A nanobody against the Arabidopsis BTB/POZ protein At4g08455

The starting design was a 124-residue nanobody that set all three of its CDR loops against a mostly helical surface of its target, the BTB/POZ domain-containing protein At4g08455 of Arabidopsis thaliana.

Target: MRCISCREEYLPRNAGTCKECYVEAGETEEELKREIDDLKAKVAFLRLSSSLDHGTSSTSRSFTDVVLIASEDNAGSPPIPAHKSVLVSRSPVFKAMLENEMEESLSGTIKISDVSYDALRTFVYYLYTAEACLDEQMACDLLVMSEKYQVKHLKSYCERFLVTKLSPDNSLMTYAFAHQHNAKHVLDAALSQIVENMDKLTKREEYMELVEKDPRLIVEIYEAYLSKQVNTAAGGTSTSKTS

Starting design: EVQLVESGGGLVQPGGSLRLSCAASGFTFSKYAMYWVRQAPGKGLEWVSEISSSGSYTKYPDSVKGRFTISRDNAKNTLYLQMNSLRPEDTAVYYCARDSYRPFAPTKEYFDYRGQGTLVTVSS

Co-folded model of the target and the binder:
């Protein structure tokens, strides 16, 4: 076992390391931990949580200049007060809406249809804090909203959560959902699951429904399946010892 | 800015006909299967019709099969519902809705957007 810093010595990944490289890796780990702690402190300083316990904080969210309303015609949802500056800084869509003197900018009201109050509240909370409490349905709701309002950080967060919930049983619907909302990380992960379970999934009712509703999705799945089969055959052939 | 705007509702006699329209904007209409759903006074939402993204496949519940015809014009971003032989039981607010796939949801017929609706009243 040899170190690269000790005259071209190279340690394969997962191979044993010399004492000097082990110490250097430990020092690098400590530097990264310190950077993480520093970043956490910076985030805590910048966070605009509604539950902040500051000496200057009141029970009121003073200086709000816009309200968001989950508008589903059964009007019972309380308005969510917010700051235009926060919305604009987090979303190019809110920036365009609020800077171009559209009805929302002039009225101070943003009505968002076909969203639950809980999803809208969680979305707004994320814009202020970069935190959201997710379950499977909330992650889907927030992913849709994050795509609509172009909040990339929230979209990535929701995608990572949904990938952790991915299974063969939900892979077809998750793929279709990710395709509708341009969720590439979820799309790729779901496609891998589908390709690995192709024989079972092509017999499911969900597969036939996709053939009827969105045949483009089926073409993409089949092309990915064929590409894997070709690459596996080519890789096995090209790596043979005789060649 | 997904928008769905229904029109064509009104008062009609039993046995009459109406044609509903839904103008879609803010998304690639041809990418989505679409629904008509309705809500009678004091009732929940009832599925009325479904059409595939291309328009090649349609579904209807028994309550309207043979009387209602869903269609779409993807070049005009418009969904239609032709309603014939109308009955008093068809009185409802009619919504067009965009189909959405939802993992982990218990129902197949999930939609993420609907319009504000158009009222159809069938009364003598």
């Amino acid at each position: 076992m040899r170190c690269i810093s000790c005259r071209e010595e190279y340690l394969p990944r997962n191979a044993g390391t010399c004492k000097e490289c082990y110490v250097e890796a430990g020092e690098t780990e400590e530097e990264l931990k310190r950077e993480i702690d520093d970043l956490k402190a910076k985030v805590a300083f910048l966070r605009l949580s509604s539950s902040l316990d500051h000496g200057t904080s009141s029970t009121s969210r003073s200086f709000t200049d816009v309200v968001l309303i989950a508008s589903e015609d059964n009007a019972g949802s309380p308005p969510i007060p917010a700051h235009k500056s926060v919305l604009v800084s987090r979303s190019p869509v809110f920036k365009a809406m609020l800077e171009n003197e559209m009805e929302e900018s002039l009225s101070g009201t943003i009505k968002i249809s076909d969203v639950s109050y809980d999803a809208l509240r969680t979305f707004v909370y994320y814009l202020y804090t970069a935190e959201a409490c997710l379950d499977e349905q909330m992650a889907c709701d927030l992913l849709v909203m994050s795509e609509k309002y172009q909040v990339k950080h929230l979209k990535s967060y929701c995608e990572r959560f949904l990938v952790t919930k991915l299974s063969p049983d939900n892979s077809l619907m998750t793929y279709a959902f990710a395709h509708q909302h341009n969720a590439k990380h979820v799309l790729d992960a779901a496609l891998s699951q589908i390709v690995e379970n192709m024989d079972k999934l092509t017999k499911r009712e969900e597969y036939m429904e996709l053939v009827e509703k969105d045949p483009r999705l089926i073409v993409e799945i089949y092309e990915a399946y064929l590409s894997k089969q070709v690459n596996t055959a080519a890789g096995g052939t090209s790596t043979s010892k005789t060649s | 800015e997904v928008q769905l705007v229904e029109s064509g509702g009104g008062l009609v006699q039993p046995g009459g006909s109406l044609r509903l329209s839904c103008a879609a904007s803010g998304f690639t209409f041809s990418k989505y299967a679409m629904y008509w759903v309705r809500q009678a006074p004091g009732k929940g939402l009832e599925w009325v019709s479904e059409i595939s993204s291309s328009g090649s496949y349609t579904k209807y519940p028994d309550s309207v099969k043979g009387r209602f015809t869903i269609s779409r014009d993807n070049a005009k971003n418009t969904l239609y519902l032709q309603m014939n032989s109308l009955r008093p039981e068809d009185t409802a607010v009619y919504y067009c809705a965009r189909d959405s796939y939802r993992p982990f949801a218990p129902t197949k017929e999930y939609f993420d957007y609907r319009g504000q609706g158009t009222l159809v009243t069938v009364s003598s």

All structures and outcomes here were computed rather than measured, and real binding may differ. Numbering runs sequentially along each chain, not by an antibody scheme.

CDR3 supplied most of the interface. Its Tyr101 lay against target Met173, Ala176, Phe177, Gln180 and Leu210, its Arg102 formed a salt bridge with target Asp141, and its Pro103 and Phe104 packed alongside. Two binder acids, Glu50 and Asp99, paired with target Lys213.

1. The first swap, D99G, replaced the CDR3 aspartate paired with target Lys213. Predicted affinity increased, and the variant became the current lead. Gly99 only grazed target Gln180, while the backbone of binder Phe104 gained a hydrogen bond to target Gln137. Glycine's flexibility may have let the loop settle, outweighing the lost salt bridge.

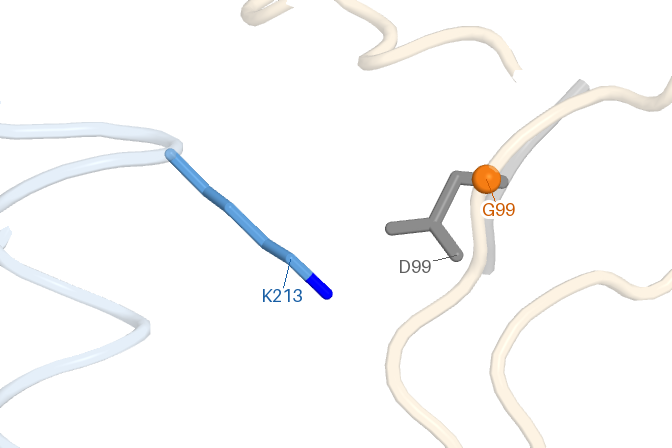
D99G beside target Lys213, with the old side chain in gray, the new residue in orange and the target in blue. Only one of the repeated predictions is pictured each time, with dashes for its possible hydrogen bonds; the text goes by what most predictions agree on, which may be fewer bonds.

2. Y101W + F104T changed two CDR3 aromatics, one resting on the patch around target Phe177, the other on target Glu136, Leu162, Lys165 and Asn170. A predicted loss followed, and the pair was dropped. Trp101 reached additional target residues, but Thr104 packed only against target Glu136, with a hydrogen bond to Gln137. Either the missing phenyl ring or the bulkier indole could have been responsible.

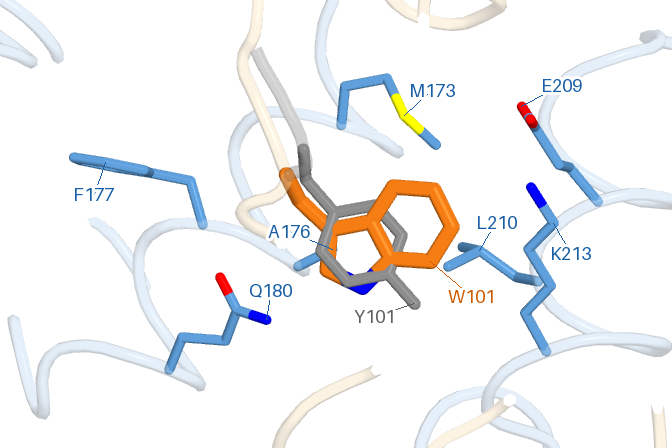
Y101W among target Met173, Ala176, Phe177, Gln180 and Leu210.

3. R98A + K108R altered an arginine with no steady target contact and a lysine salt-bridged to target Glu209, both in CDR3. Predicted affinity increased slightly, and both swaps were kept. Ala98 stayed clear, and Arg108 lost the bridge and sat near the like charge of target Lys213. New hydrogen bonds from binder Lys31 to target His179 and Asn182 may have compensated.

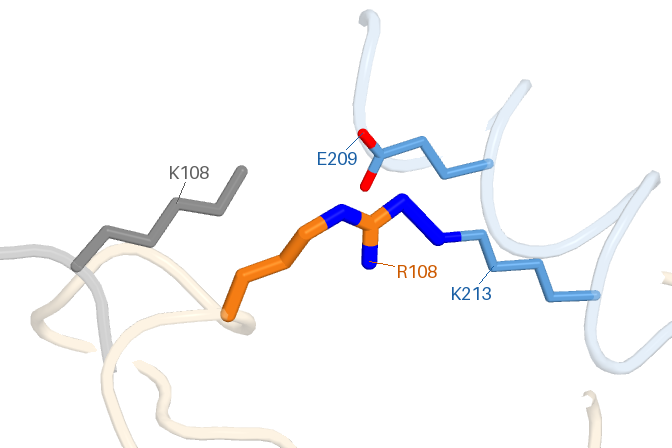
K108R with target Glu209 and Lys213, the old binder overlaid on the new pose.

4. R102N + R108N replaced two arginines. Arg102 had paired with target Asp141 and leaned on target Cys140 and Phe177, while Arg108 lay near target Lys213. The predicted loss was large, and the current lead stood. No reliable pose emerged, but a short, neutral asparagine at 102 would plausibly lack the reach and charge for that site.

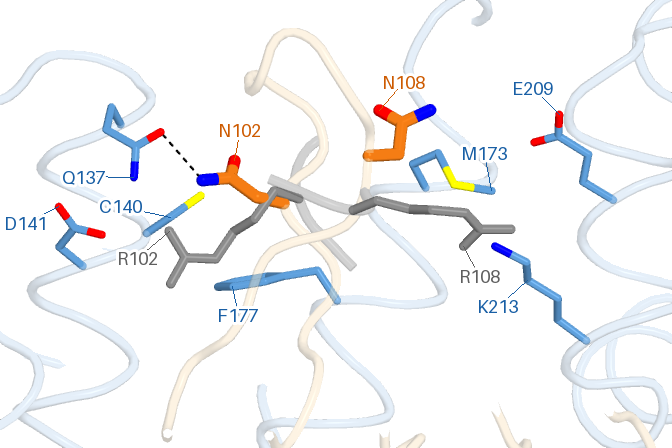
R102N + R108N with target Cys140, Asp141, Phe177, Glu209 and Lys213.

5. G99S + R108K + E109Q changed the glycine whose backbone hydrogen-bonded to target Gln180, the arginine near target Lys213 and a CDR3 glutamate without a steady partner. Predicted affinity was essentially unchanged, so none was retained. Ser99 brushed target Gln180, Lys108 brushed target Asp73 and Gln109 remained free, suggesting that these side chains added little.

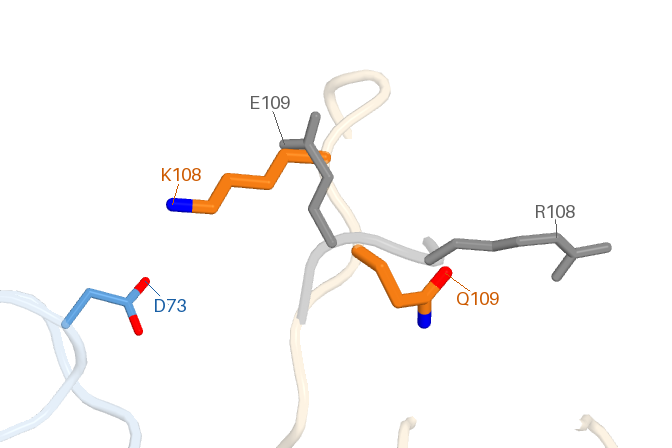
R108K + E109Q with target Asp73, the old binder overlaid on the new pose.

6. In Y32H + S100E + R102Q, the outgoing Tyr32 of CDR1 had rested on target Gln180, Ser100 had skimmed target Phe177 and Gln180, and Arg102 had bridged to target Asp141. Predicted affinity decreased sharply, and the swaps were discarded. The binder could not be placed with confidence. Removing a positive charge and adding a negative one may have suited the area around target Asp141 poorly, although no single swap could be blamed.

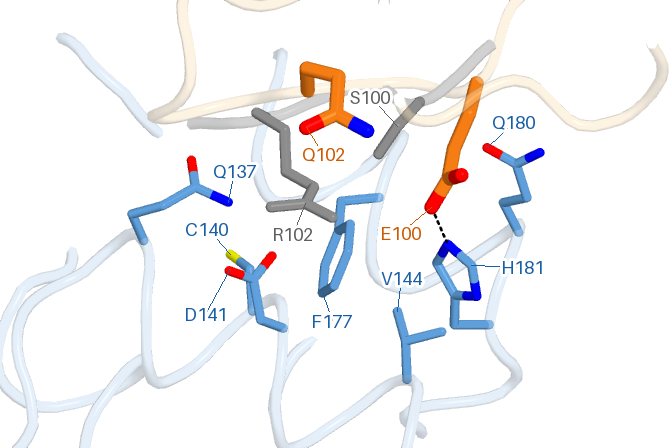
S100E + R102Q with target Cys140, Asp141, Phe177 and Gln180.

7. K31R + R108K + E109Q combined two swaps from trial 5 with a change to the CDR1 lysine that hydrogen-bonded to target Asn182 and the backbone of target His179. Predicted affinity held level, and the current lead stayed. Arg31 kept both bonds and added one from its backbone to target Gln180, while Lys108 and Gln109 made no lasting contact. Either long basic side chain seemed to serve at 31.

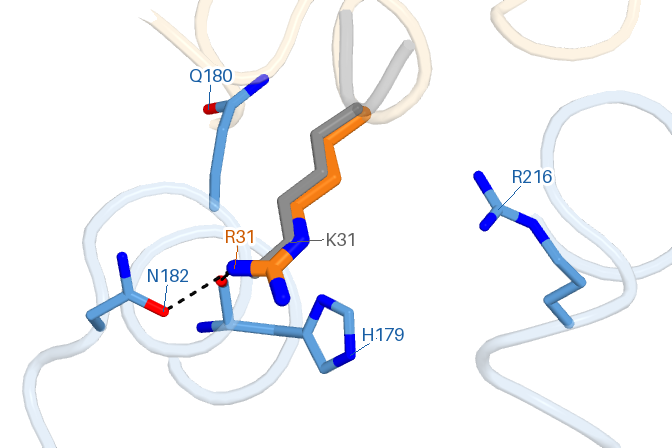
K31R with target His179, Gln180, Asn182 and Arg216.

8. S53Q + R108K + E109Q joined the same two swaps to one in CDR2, where Ser53 only just reached target Lys213 and Asp214. This gave a predicted gain, and all three were carried forward. Gln53 packed against target Asp214 and hydrogen-bonded to it. The longer amide was the likeliest cause, since the other two residues lacked steady contacts and had accompanied no gain in trials 5 and 7.

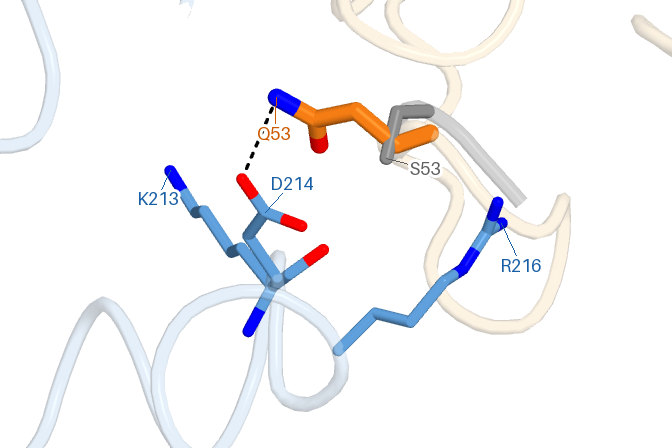
S53Q with target Lys213, Asp214 and Arg216.

9. S54D + F104W + Q109M changed two residues without steady contacts, along with the phenylalanine lying on target Glu136, Cys140, Leu162 and Lys165. A slight predicted loss left the current lead in place. Asp54 grazed target Pro215, Met109 stayed free, and Trp104 traded target Cys140 for Asn170. Binder Pro103 lost its packing on target Met173 and Phe177, perhaps because the larger neighbouring ring shifted the loop.

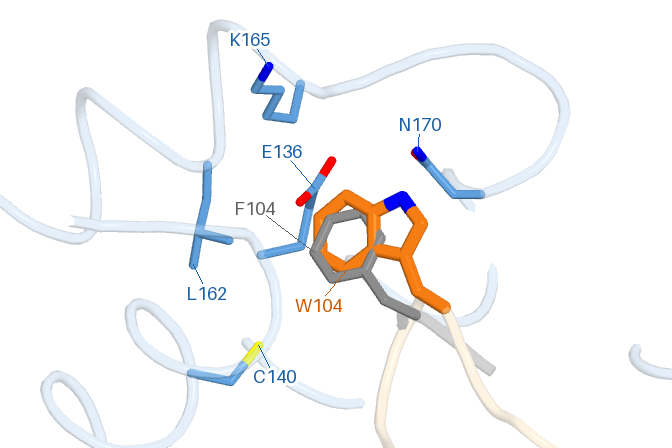
F104W with target Glu136, Cys140, Leu162, Lys165 and Asn170.

10. Y32Q + Q53K + Y57K + F104G involved all three loops. Tyr32 had touched target Gln180, Gln53 target Asp214, Tyr57 target Glu212 and Lys213, and Phe104 the patch around target Leu162. The result was a large predicted loss, and nothing was kept. With no dependable pose, the cause was uncertain, but losing three aromatic rings probably removed much of the packing.

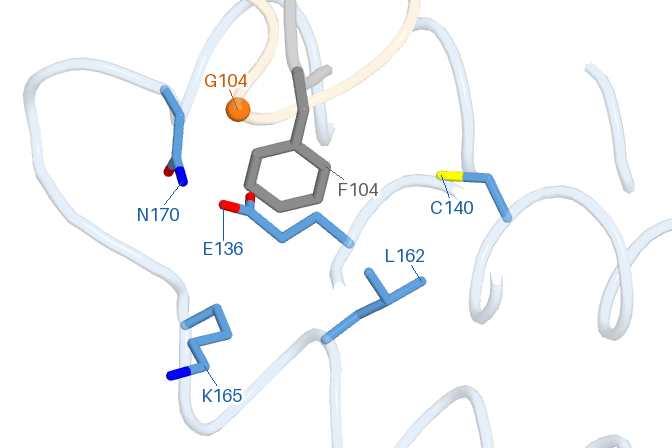
F104G with target Glu136, Cys140, Leu162, Lys165 and Asn170.

11. G26R + T28H + S54D + A105S changed four loop residues, none in steady contact with the target. Predicted affinity increased slightly, making this the current lead. His28 hydrogen-bonded to target Asn182, Asp54 and Ser105 lightly met target Pro215 and Gln137 respectively, and Arg26 found no partner. The histidine's bond may have helped, but its effect was not isolated.

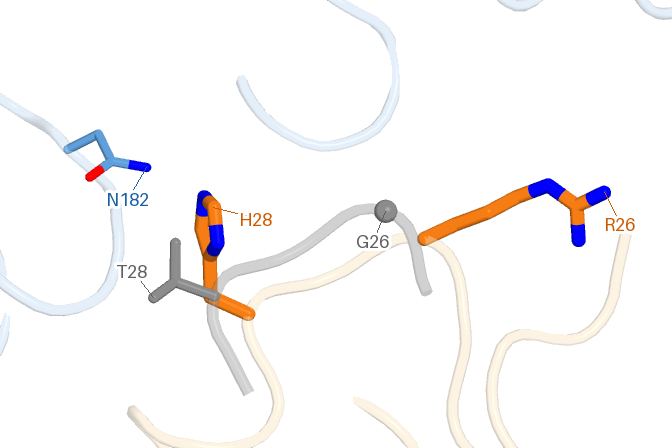
G26R + T28H with target Asn182.

12. R26G + S105N + Q109L replaced the serine grazing target Gln137 and two residues without regular partners. There was no appreciable predicted change, and the swaps were set aside. None of the new residues held a target contact, and the result suggested that Arg26 had mattered little in trial 11.

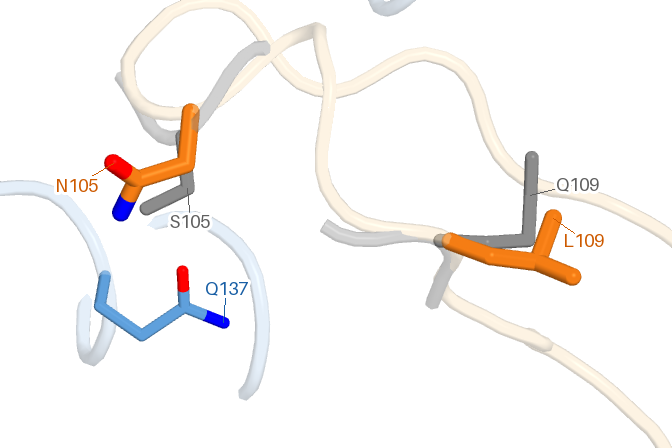
S105N + Q109L with target Gln137.

13. Y32T + Y101M exchanged two tyrosines. Tyr32 had rested on target Gln180, while Tyr101 had covered the hydrophobic patch around target Phe177 and hydrogen-bonded to target Gln180 and Asp214. Predicted affinity decreased greatly, and the current lead remained. Thr32 scarcely reached target Gln180, and Met101 kept only target Met173. Methionine probably could not replace a broad ring with a polar tip, although Y32T may have shared the cost.

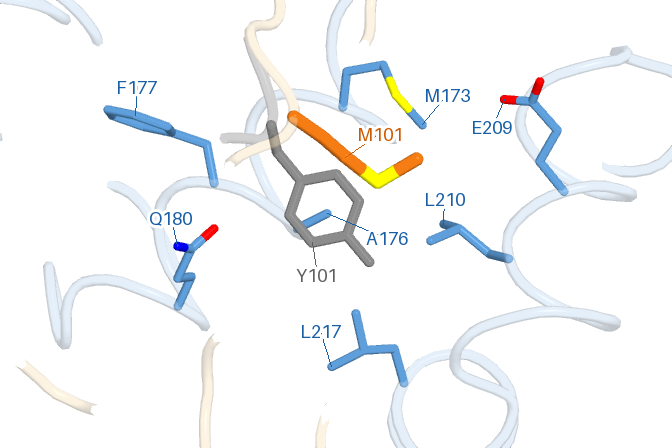
Y101M with target Met173, Ala176, Phe177, Gln180, Leu210 and Leu217.

14. R102H changed only the arginine that paired with target Asp141 and lay across target Cys140 and Phe177. It brought a predicted loss and was not adopted. His102 still touched target Cys140 and hydrogen-bonded to target Gln137, but the salt bridge and the packing on target Phe177 were gone. A shorter, mostly neutral side chain apparently could not do both jobs.

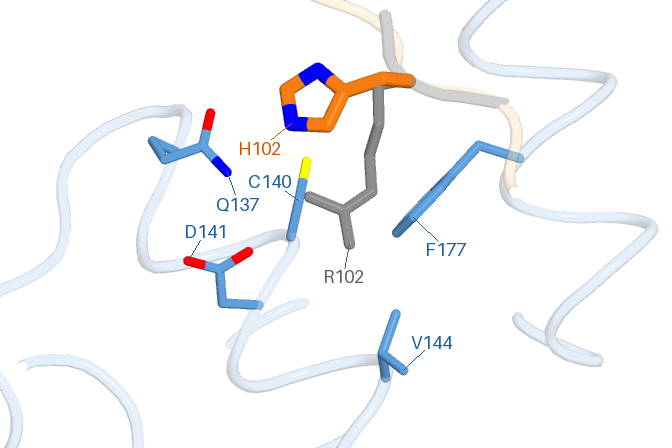
R102H with target Gln137, Cys140, Asp141 and Phe177.

The best design overall came from trial 11, with a confidently modelled interface and a large predicted gain over the start. It carried G26R + T28H + S53Q + S54D + R98A + D99G + A105S + E109Q, position 108 having returned to lysine.

Final design: EVQLVESGGGLVQPGGSLRLSCAASRFHFSKYAMYWVRQAPGKGLEWVSEISQDGSYTKYPDSVKGRFTISRDNAKNTLYLQMNSLRPEDTAVYYCAAGSYRPFSPTKQYFDYRGQGTLVTVSS

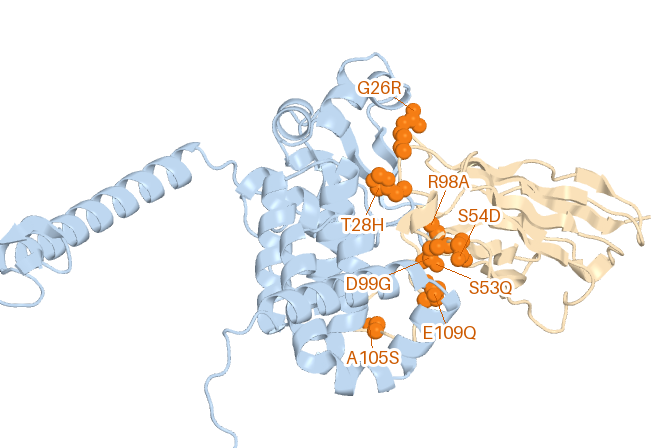
The final complex, with the target in pale blue, the binder in pale orange and side chains that differ from the start as orange spheres.

For this target, the predictions favored a binder built around four CDR3 residues: Tyr101 on the hydrophobic patch around target Phe177, a long, positive Arg102 facing target Asp141, Pro103 packed beside them, and Phe104 against target Leu162 and Lys165. Around that core, they favored a small residue over aspartate at 99 and, less certainly, hydrogen-bonding side chains at 53 for target Asp214 and at 28 and 31 for target Asn182. Binder positions 26, 105, 108 and 109 tolerated some variation. The predictions argued against shortening and neutralizing Arg102. They also favored leaving the binder's aromatics at 32, 57, 101 and 104 intact, since every trial that replaced one gave a predicted loss, though always in combination with other swaps.